# Shaping an antibody against a glutaredoxin family protein

The target is a glutaredoxin family protein from Ignavibacteriota, possibly a single domain of it. The site combines an arginine-rich helical surface with neighboring loops, one carrying a tryptophan.

Target sequence: MENITVYSTTWCGDCRRTKRFLNDRGISFEEIDIDQDPASAQRVIDWSGGRRVIPTIKIDCESKPAAVILHNPPLAALAEVLGL

Starting antibody Fv: VH: QVQLVQSGAEVKKPGASVKVSCKASGYTFTDDQISWVRQAPGQGIEWMGWIFPGSDKTNYAQKVQGRVTMTTDRSTSTAYMDLRSLRSDDTAVYYCARNKLPDSYDENDDYGMDVWGQGTTVTVSS VL: DVVMTQSPLSLPVTLGQPASISCRSSQSLLYYSGNNDLNWFQQRPGQSPRRLIYKVSNRASGVPDRFSGSGSGTDFTLKISRVEAEDVGFYYCMQSDNEYSTFGGGTKVEIK

Predicted complex (target, then binder):
């Protein structure tokens, strides 16, 4: 079972594109608006090594020890990680 | 029929402020960004920033940070750009433009600065 | 911020001949997501800018097919296959990256 979290903002075009892509494929995800959550905004920055990258996609699998973090990935790369 | 209509020309003295309006029609005002740019006489286009009316989030170009405030009035679908501490080199035509945000991932999805206001001439002279 | 550099600054052209305008970015536009969000605008004398091209090569509605865009990464080109009198004016490239937009310095197209 995979848990997908999309770190995004409401004004971000790439975020809208990515969410539409996931929704069209029936993939459930949690959305965190980093404009409303400073702790999550800082986590996004820390994961990227200093850039506030949006969307940032965190994929947790219960059977695996570490989450996968994708930094505004091309949709083809996101599809590959998700086995689509 | 997406349309942006700007306020009329302004003449100001150095040290004053100017507030330019941009009334939007023909689309859902809170769905897209409004960008502001300016063009000094005989010069290129300079991006000043954007506002997202859906949340009033703003992002300003470094060059004007601290002197500019962008706001909206959702009840009239109007965006405003307020520039303070005017100098003679702020003399320019100021434009608003709708920055349409994508709502699909289709390669042919049409988004970006697709509709522009008519421009507002601001002259700053002593 | 990303810096966009256009060349030439002035482009005198003969009616009916092709014209080409270059735009170079200070960093690759592919770095963000494989999205080359590179746009071209035309500004005729005394008018507001109008969009010609979005996402490198897509013509905006109502733009004649003599306009085409190409490029990737850092190097982008706007081509006019046969220049017409109405094509006189300034041309600007612009990049966007979700937060910021940056215009090139512009290229003046004029008939010689």
């Amino acid at each position: 079972m995979e848990n997908i979290t999309v770190y995004s903002t409401t004004w971000c075009g790439d975020c809208r594109r990515t969410k539409r892509f996931l929704n069209d494929r029936g993939i459930s995800f949690e959305e965190i608006d980093i404009d409303q959550d400073p702790a999550s905004a800082q986590r996004v920055i820390d994961w990227s090594g200093g850039r506030r990258v949006i969307p940032t996609i965190k994929i947790d699998c219960e059977s695996k020890p570490a989450a996968v973090i994708l930094h505004n990935p091309p949709l083809a790369a996101l599809a590959e990680v998700l086995g689509l | 029929q997406v349309q942006l209509v700007q306020s009329g020309a302004e003449v100001k003295k150095p040290g004053a402020s100017v507030k330019v309006s941009c009334k939007a029609s023909g689309y859902t005002f809170t769905d897209d960004q409004i960008s502001w740019v300016r063009q000094a006489p005989g010069q290129g286009i300079e991006w000043m920033g954007w506002i997202f009316p859906g949340s009033d989030k703003t992002n300003y170009a470094q060059k004007v940070q601290g002197r500019v405030t962008m706001t909206t009035d959702r009840s009239t679908s109007t965006a405003y750009m307020d520039l303070r501490s005017l100098r003679s080199d702020d003399t320019a035509v100021y434009y608003c433009a709708r920055n349409k945000l994508p709502d699909s991932y289709d390669e042919n999805d049409d988004y970006g600065m697709d509709v522009w206001g008519q421009g507002t001439t601001v002259t700053v002279s002593s | 911020d990303v810096v966009m550099t256009q060349s030439p600054l002035s482009l005198p052209v003969t009616l009916g001949q092709p014209a080409s305008i270059s735009c170079r970015s200070s960093q690759s536009l592919l770095y963000y997501s494989g999205n080359n969000d590179l746009n071209w605008f035309q500004q005729r004398p005394g008018q507001s800018p109008r969009r010609l091209i979005y996402k490198v090569s897509n013509r905006a509605s109502g733009v004649p097919d003599r306009f085409s865009g190409s490029g990737s990464g850092t190097d982008f080109t706007l081509k006019i296959s046969r220049v017409e009198a109405e094509d006189v004016g300034f041309y600007y490239c612009m990049q966007s990256d979700n937060e910021y937009s940056t215009f090139g310095g512009g290229t003046k197209v004029e008939i010689k």

Numbering runs sequentially along each chain rather than by an antibody scheme. Antibody residues are marked heavy or light; all others belong to the target. Every structure and outcome here comes from computer prediction, with nothing measured in a lab. Each variant is built on, and compared with, the best design so far, called the template.

## 1. Heavy 105

The mutation is Y to D at heavy position 105, in CDR-H3. The tyrosine rests against the target's R20, F21, D24 and L75 and hydrogen-bonds to D24 and R25.

This variant outperforms the starting design in silico and becomes the template. The aspartate still touches R20 and F21 and forms a salt bridge with R25, while heavy E107 gains contact with R17 and L75. These gains probably outweigh repulsion from nearby D24.

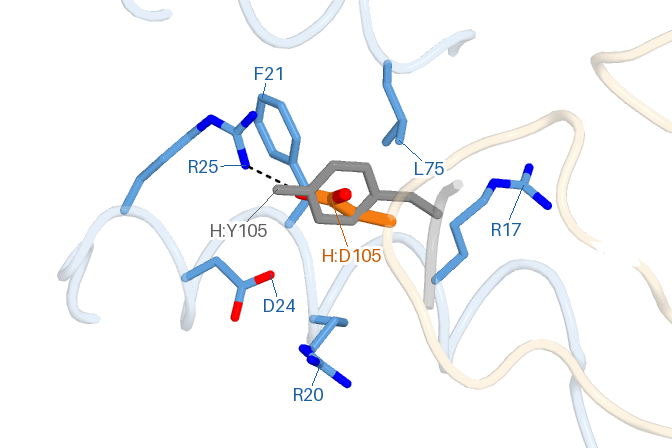
Y (gray) to D (orange) at heavy position 105, with target R17, R20, F21, D24, R25 and L75 in blue. The close-ups each come from a single predicted structure, whose polar contacts are dashed; some don't hold up in repeat predictions, and the text doesn't count them.

## 2. Heavy 33, 52 and 111

The heavy chain takes Q to L at position 33, F to Y at 52 and Y to D at 111. The glutamine, in CDR-H1, hydrogen-bonds to W11's backbone; the phenylalanine, in CDR-H2, lies against T10 and W11; the tyrosine grazes R17.

Together they outperform the template in silico, and all are carried forward. Heavy L33 only brushes W11, but heavy Y52 adds a hydrogen bond to R16 and heavy D111 a salt bridge to R17. Engaging the arginines may help, though no mutation is isolated.

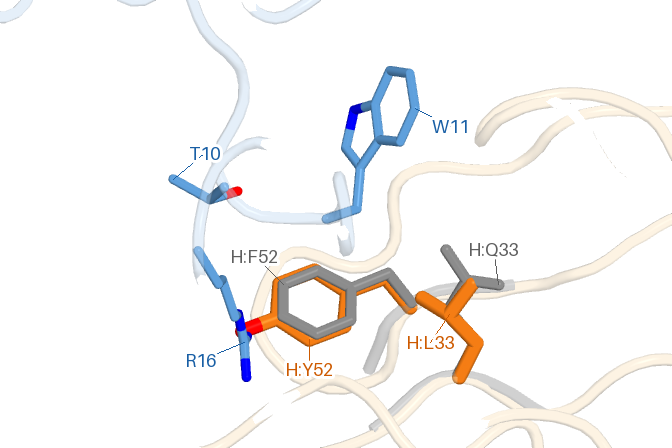
F to Y at heavy position 52 and Q to L at heavy 33, with target T10, W11 and R16.

## 3. Heavy 33

L to F at heavy position 33 replaces a leucine that scarcely reaches W11.

In silico, the variant underperforms by a wide margin. The ring does meet W11, but heavy Y52 loses T10 and heavy D105 loses R20. Its bulk may disturb how the surrounding loops sit.

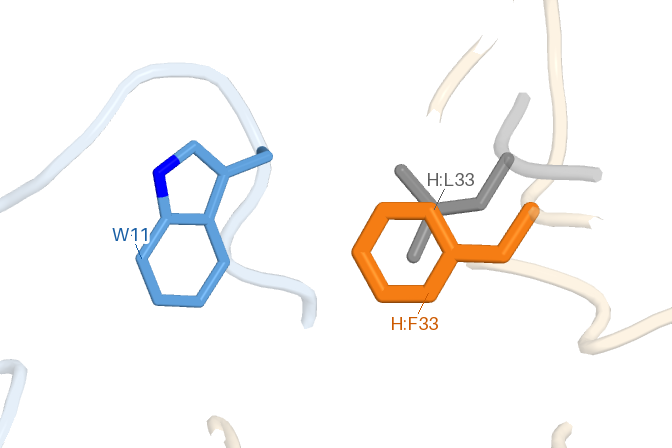
L to F at heavy position 33, beside target W11.

## 4. Heavy 57 and 104, light 98

This variant combines K to H at heavy position 57, S to T at heavy 104 and N to P at light 98. The lysine touches W11 and pairs with D35, and the serine skims R17 and R20. The asparagine, in CDR-L3, contacts C12 and hydrogen-bonds to D14 and I54's backbone.

The result is roughly a tie, so the template stays. Heavy H57 touches W11 and D35 without the salt bridge, and light P98 simply leans on I54. A new hydrogen bond from heavy S55 to T10 may offset some losses.

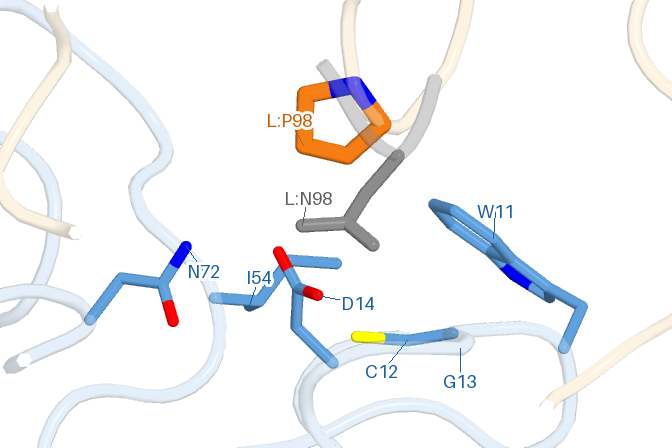
N to P at light position 98, with target C12, G13, D14 and I54.

## 5. Heavy 50

W to P at heavy position 50 swaps out a CDR-H2 tryptophan that sits against W11.

The variant underperforms in silico. Proline makes no lasting target contact, and although heavy N59 now reaches W11, packing on T10 and R20 is lost elsewhere. Both the missing ring and proline's backbone constraints could contribute.

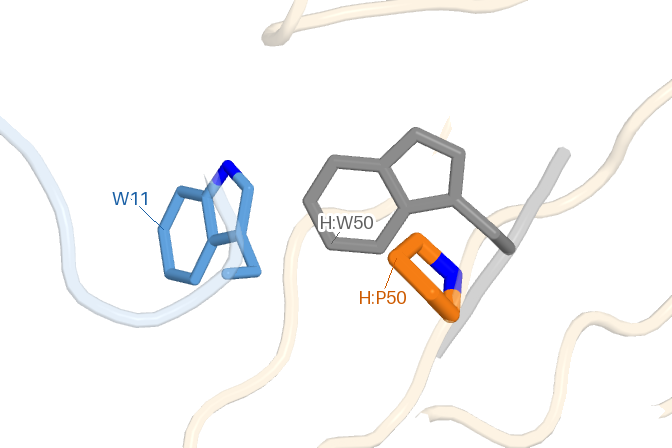
W to P at heavy position 50, beside target W11.

## 6. Heavy 52

Next is Y to L at heavy position 52, where tyrosine contacts T10 and W11 and hydrogen-bonds to R16.

This performs about level with the template, which is retained. Leucine keeps only the W11 contact, while light Y32 trades R51 and V53 for a backbone hydrogen bond to N72. Hydrophobic contact with W11 may be enough at heavy 52.

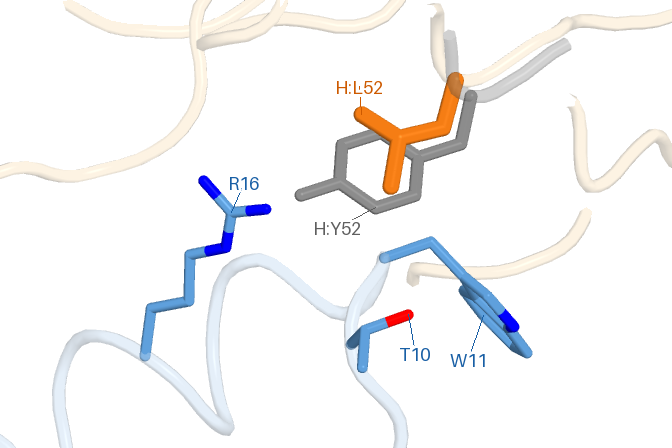
Y to L at heavy position 52, with target T10, W11 and R16.

## 7. Heavy 33, light 32 and 34

L to F at heavy position 33 joins Y to R at light 32 and G to S at light 34, both in CDR-L1. The leucine grazes W11, the tyrosine lies on R51 and V53, and the glycine skims N72 and P74.

The combination underperforms badly in silico. Light S34 reaches P74, but light R32 puts positive charge beside R51, and heavy F33 hardly meets W11. The phenylalanine caused a large drop alone, so any added cost of repulsion is uncertain.

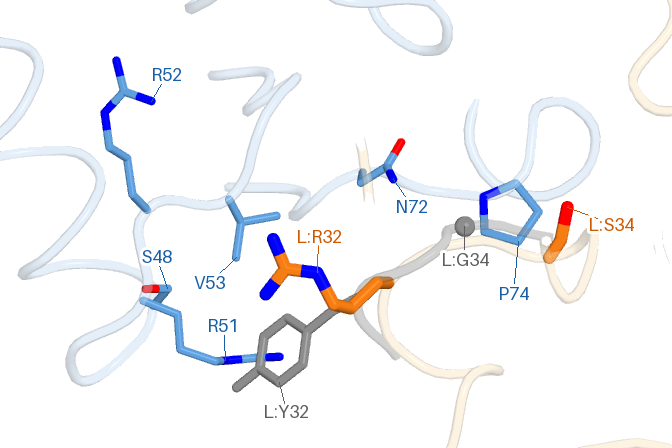
Y to R at light position 32 and G to S at light 34, with target R51, V53, N72 and P74.

## 8. Heavy 33, 52 and 111

The heavy mutations are L to S at position 33, Y to F at 52 and D to Y at 111. The leucine brushes W11, the tyrosine engages T10, W11 and R16, and the aspartate pairs with R17.

In silico, this set underperforms. Heavy S33 has no stable contact, heavy F52 keeps only W11, and heavy Y111 hydrogen-bonds to R17. Losing the salt bridge is a plausible cause, though not a separately tested one.

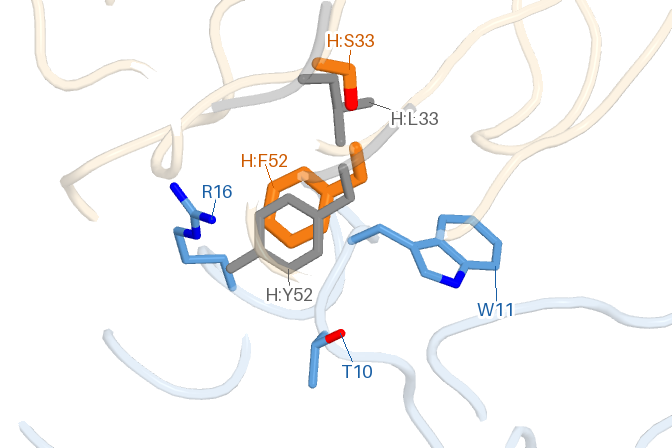
Y to F at heavy position 52 and L to S at heavy 33, with target T10, W11 and R16.

## 9. Heavy 101 and 105, light 33

Here L to K at heavy position 101 accompanies D to N at heavy 105 and S to Q at light 33. The leucine touches W11 and R16, the aspartate pairs with R25, and the serine grazes D14 and N72.

The variant underperforms the template in silico. Heavy N105 hydrogen-bonds to D24 but loses the R25 salt bridge, heavy K101 lies against G13 and R16, and light Q33 stays peripheral. A more positive CDR-H3 probably suits this arginine-rich helix less well.

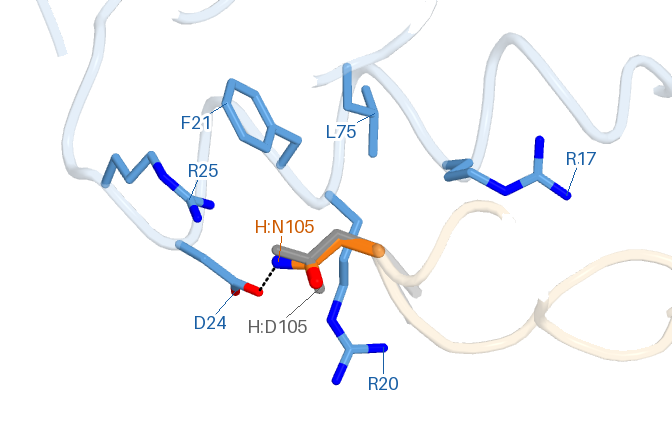
D to N at heavy position 105, with target R20, F21, D24 and R25.

## 10. Heavy 55 and 104, light 32 and 98

The heavy chain takes S to N at position 55 and S to Q at 104; the light takes Y to D at 32 and N to R at 98. The first serine skims T10, the second R17 and R20. The tyrosine contacts R51 and V53, and the asparagine C12, D14 and I54.

These mutations underperform in silico. Heavy N55 hydrogen-bonds to T10 and light R98 forms a salt bridge with D14, but the tyrosine's packing and the asparagine's backbone bonds disappear. That lost fit may outweigh the gains.

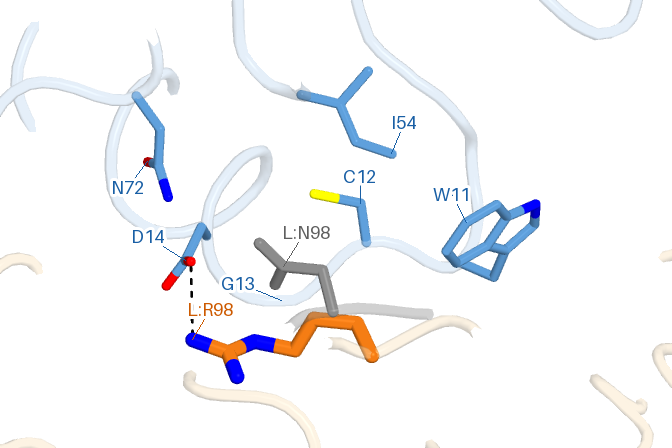
N to R at light position 98, with target C12, G13, D14 and I54.

## 11. Heavy 52, 102 and 105

This variant makes Y to F at heavy position 52, P to D at heavy 102 and D to E at heavy 105. The tyrosine engages T10, W11 and R16, the proline rests on G13 and R17, and the aspartate contacts R20, F21 and R25.

It underperforms in silico, even though heavy D102 pairs with R17, heavy D103 with R20 and heavy E105 with R25. Heavy F52 keeps only W11, and light N98 loses some contact with D14. Extra salt bridges apparently do not guarantee a better fit.

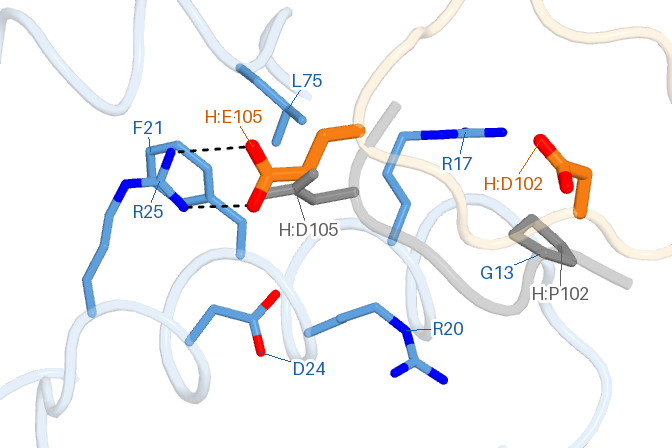
D to E at heavy position 105 and P to D at heavy 102, with target G13, R17, F21 and R25.

## 12. Heavy 102

P to Q at heavy position 102 changes only the proline lying against G13 and R17.

Glutamine underperforms proline in silico. It merely grazes G13, R16 and R17, and light N98 loses its bond to D14's backbone. Proline's compact ring likely supplies close packing while holding CDR-H3 in shape.

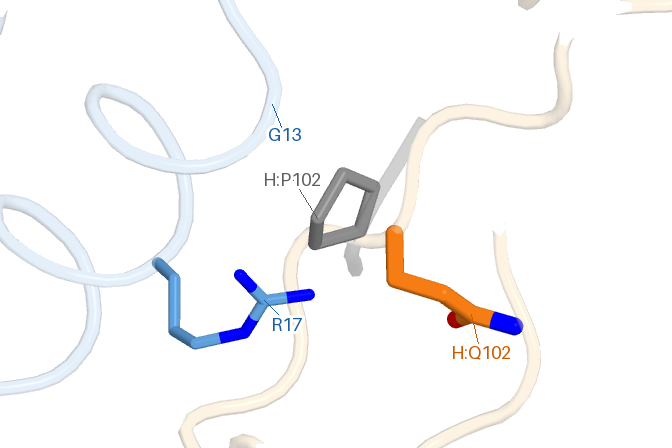
P to Q at heavy position 102, with target G13 and R17.

## 13. Heavy 55 and 57, light 31 and 34

The heavy mutations are S to N at position 55 and K to H at 57; the light ones are Y to Q at 31 and G to P at 34. The lysine contacts W11 and pairs with D35. The serine only brushes T10, the tyrosine H71, and the glycine N72 and P74.

This combination outperforms the template in silico and replaces it. Heavy N55 hydrogen-bonds to T10 and heavy H57 to W11, while light Q31 has no stable contact. Light P34 settles onto N72, P73 and P74, and light Y32 and light N35 gain hydrogen bonds to N72 and D14, respectively. Proline may steady CDR-L1, but the credit belongs to the group.

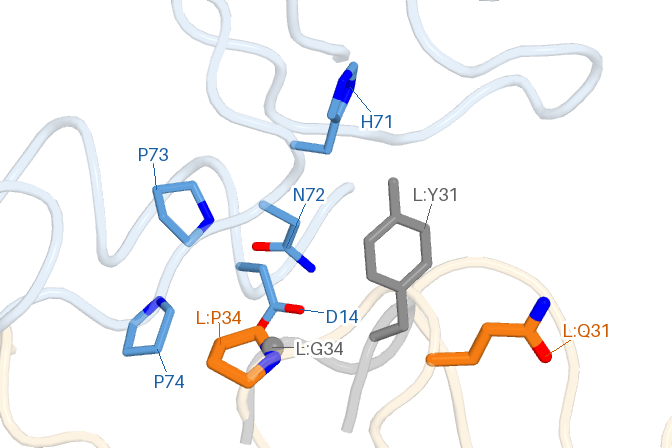
G to P at light position 34 and Y to Q at light 31, with target H71, N72, P73 and P74.

## 14. Heavy 33

L to Y at heavy position 33 replaces the leucine, still in marginal contact with W11.

The variant underperforms sharply in silico. Tyrosine also hardly reaches W11, while light N35 loses its bond to D14 and light N98 its bond to G13's backbone. The local contacts explain little; as with phenylalanine, bulk may shift the fit.

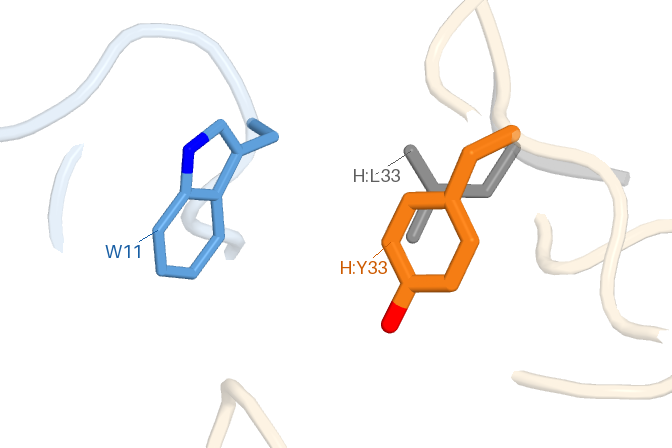
L to Y at heavy position 33, beside target W11.

## 15. Heavy 31, 50 and 101, light 98

D to Q at heavy position 31, W to M at heavy 50 and L to W at heavy 101 come with N to R at light 98. The aspartate's backbone and the leucine contact R16, the tryptophan meets W11, and the asparagine engages C12, G13, D14 and I54.

In silico, the set underperforms by a large margin. Heavy Q31 and heavy M50 keep their partners, and heavy W101 spreads across W11, C12, G13 and R16. Light R98 loses the asparagine's network and sits against positively charged R51. Crowding and repulsion may both contribute.

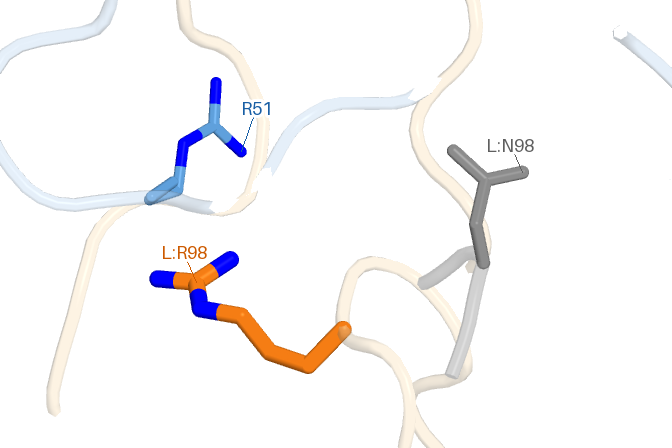
N to R at light position 98 near target R51, with the old binder overlaid on the new pose.

## 16. Heavy 57, 105 and 106

The heavy chain takes H to L at position 57, D to H at 105 and D to W at 106. The histidine hydrogen-bonds to W11, heavy D105 touches F21 and pairs with R25, and heavy D106 skims R17.

The result underperforms in silico. Heavy L57 touches W11 and D35 without hydrogen bonding, and heavy W106 stays peripheral. Heavy H105 packs broadly and bonds to D24, but the R25 salt bridge goes, as do heavy E107's contacts with R17 and L75. Removing negative charge may be part of the cost.

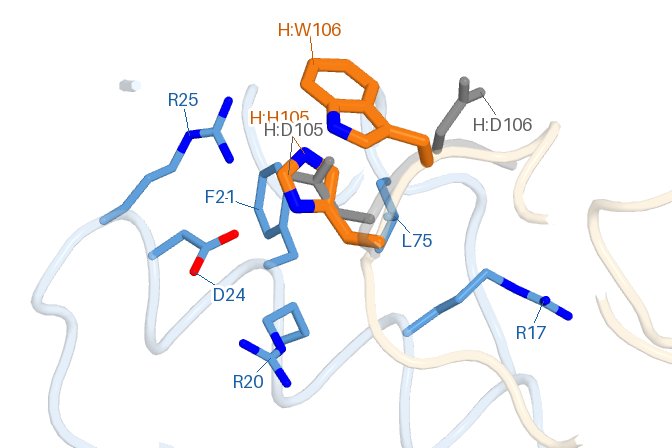
D to H at heavy position 105 and D to W at heavy 106, with target R17, D24, R25 and L75.

## What the predictions favor

The best design is variant 13, which also carries the mutations from variants 1 and 2. It far outperforms the start in silico, with a confidently predicted interface.

Final sequence: VH: QVQLVQSGAEVKKPGASVKVSCKASGYTFTDDLISWVRQAPGQGIEWMGWIYPGNDHTNYAQKVQGRVTMTTDRSTSTAYMDLRSLRSDDTAVYYCARNKLPDSDDENDDDGMDVWGQGTTVTVSS VL: DVVMTQSPLSLPVTLGQPASISCRSSQSLLQYSPNNDLNWFQQRPGQSPRRLIYKVSNRASGVPDRFSGSGSGTDFTLKISRVEAEDVGFYYCMQSDNEYSTFGGGTKVEIK

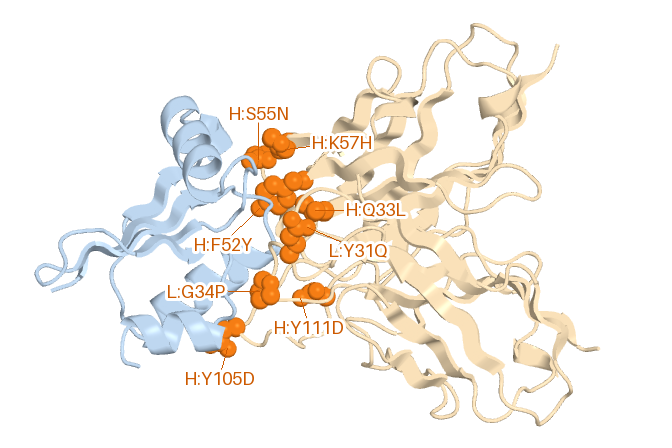
The final complex, with the target pale blue, the binder pale orange and side chains that differ from the start as orange spheres.

Along the target's helix, the predictions favor well-placed acids: heavy D105 at R25, heavy D111 at R17, and heavy E107 against R17 and L75. Of these, only heavy D105 is tested alone. Compact heavy P102 is preferred against G13 and R17, with heavy L101 beside R16.

Around W11, they favor packing from heavy W50 and either tyrosine or leucine at heavy 52. Polar heavy N55 and heavy H57 add hydrogen bonds to T10 and W11, and light E99 pairs with R52. The best design also sets aromatic light Y32 against R51 and V53 and rigid light P34 against N72 through P74, though their support comes from combined mutations. Light N98 bonds around D14, but a variant with proline there holds level.

The clearest things to avoid are phenylalanine or tyrosine at heavy 33, proline at heavy 50 and glutamine at heavy 102. Combined variants also argue, less directly, against arginine at light 32 or 98 and against stripping negative charge from CDR-H3.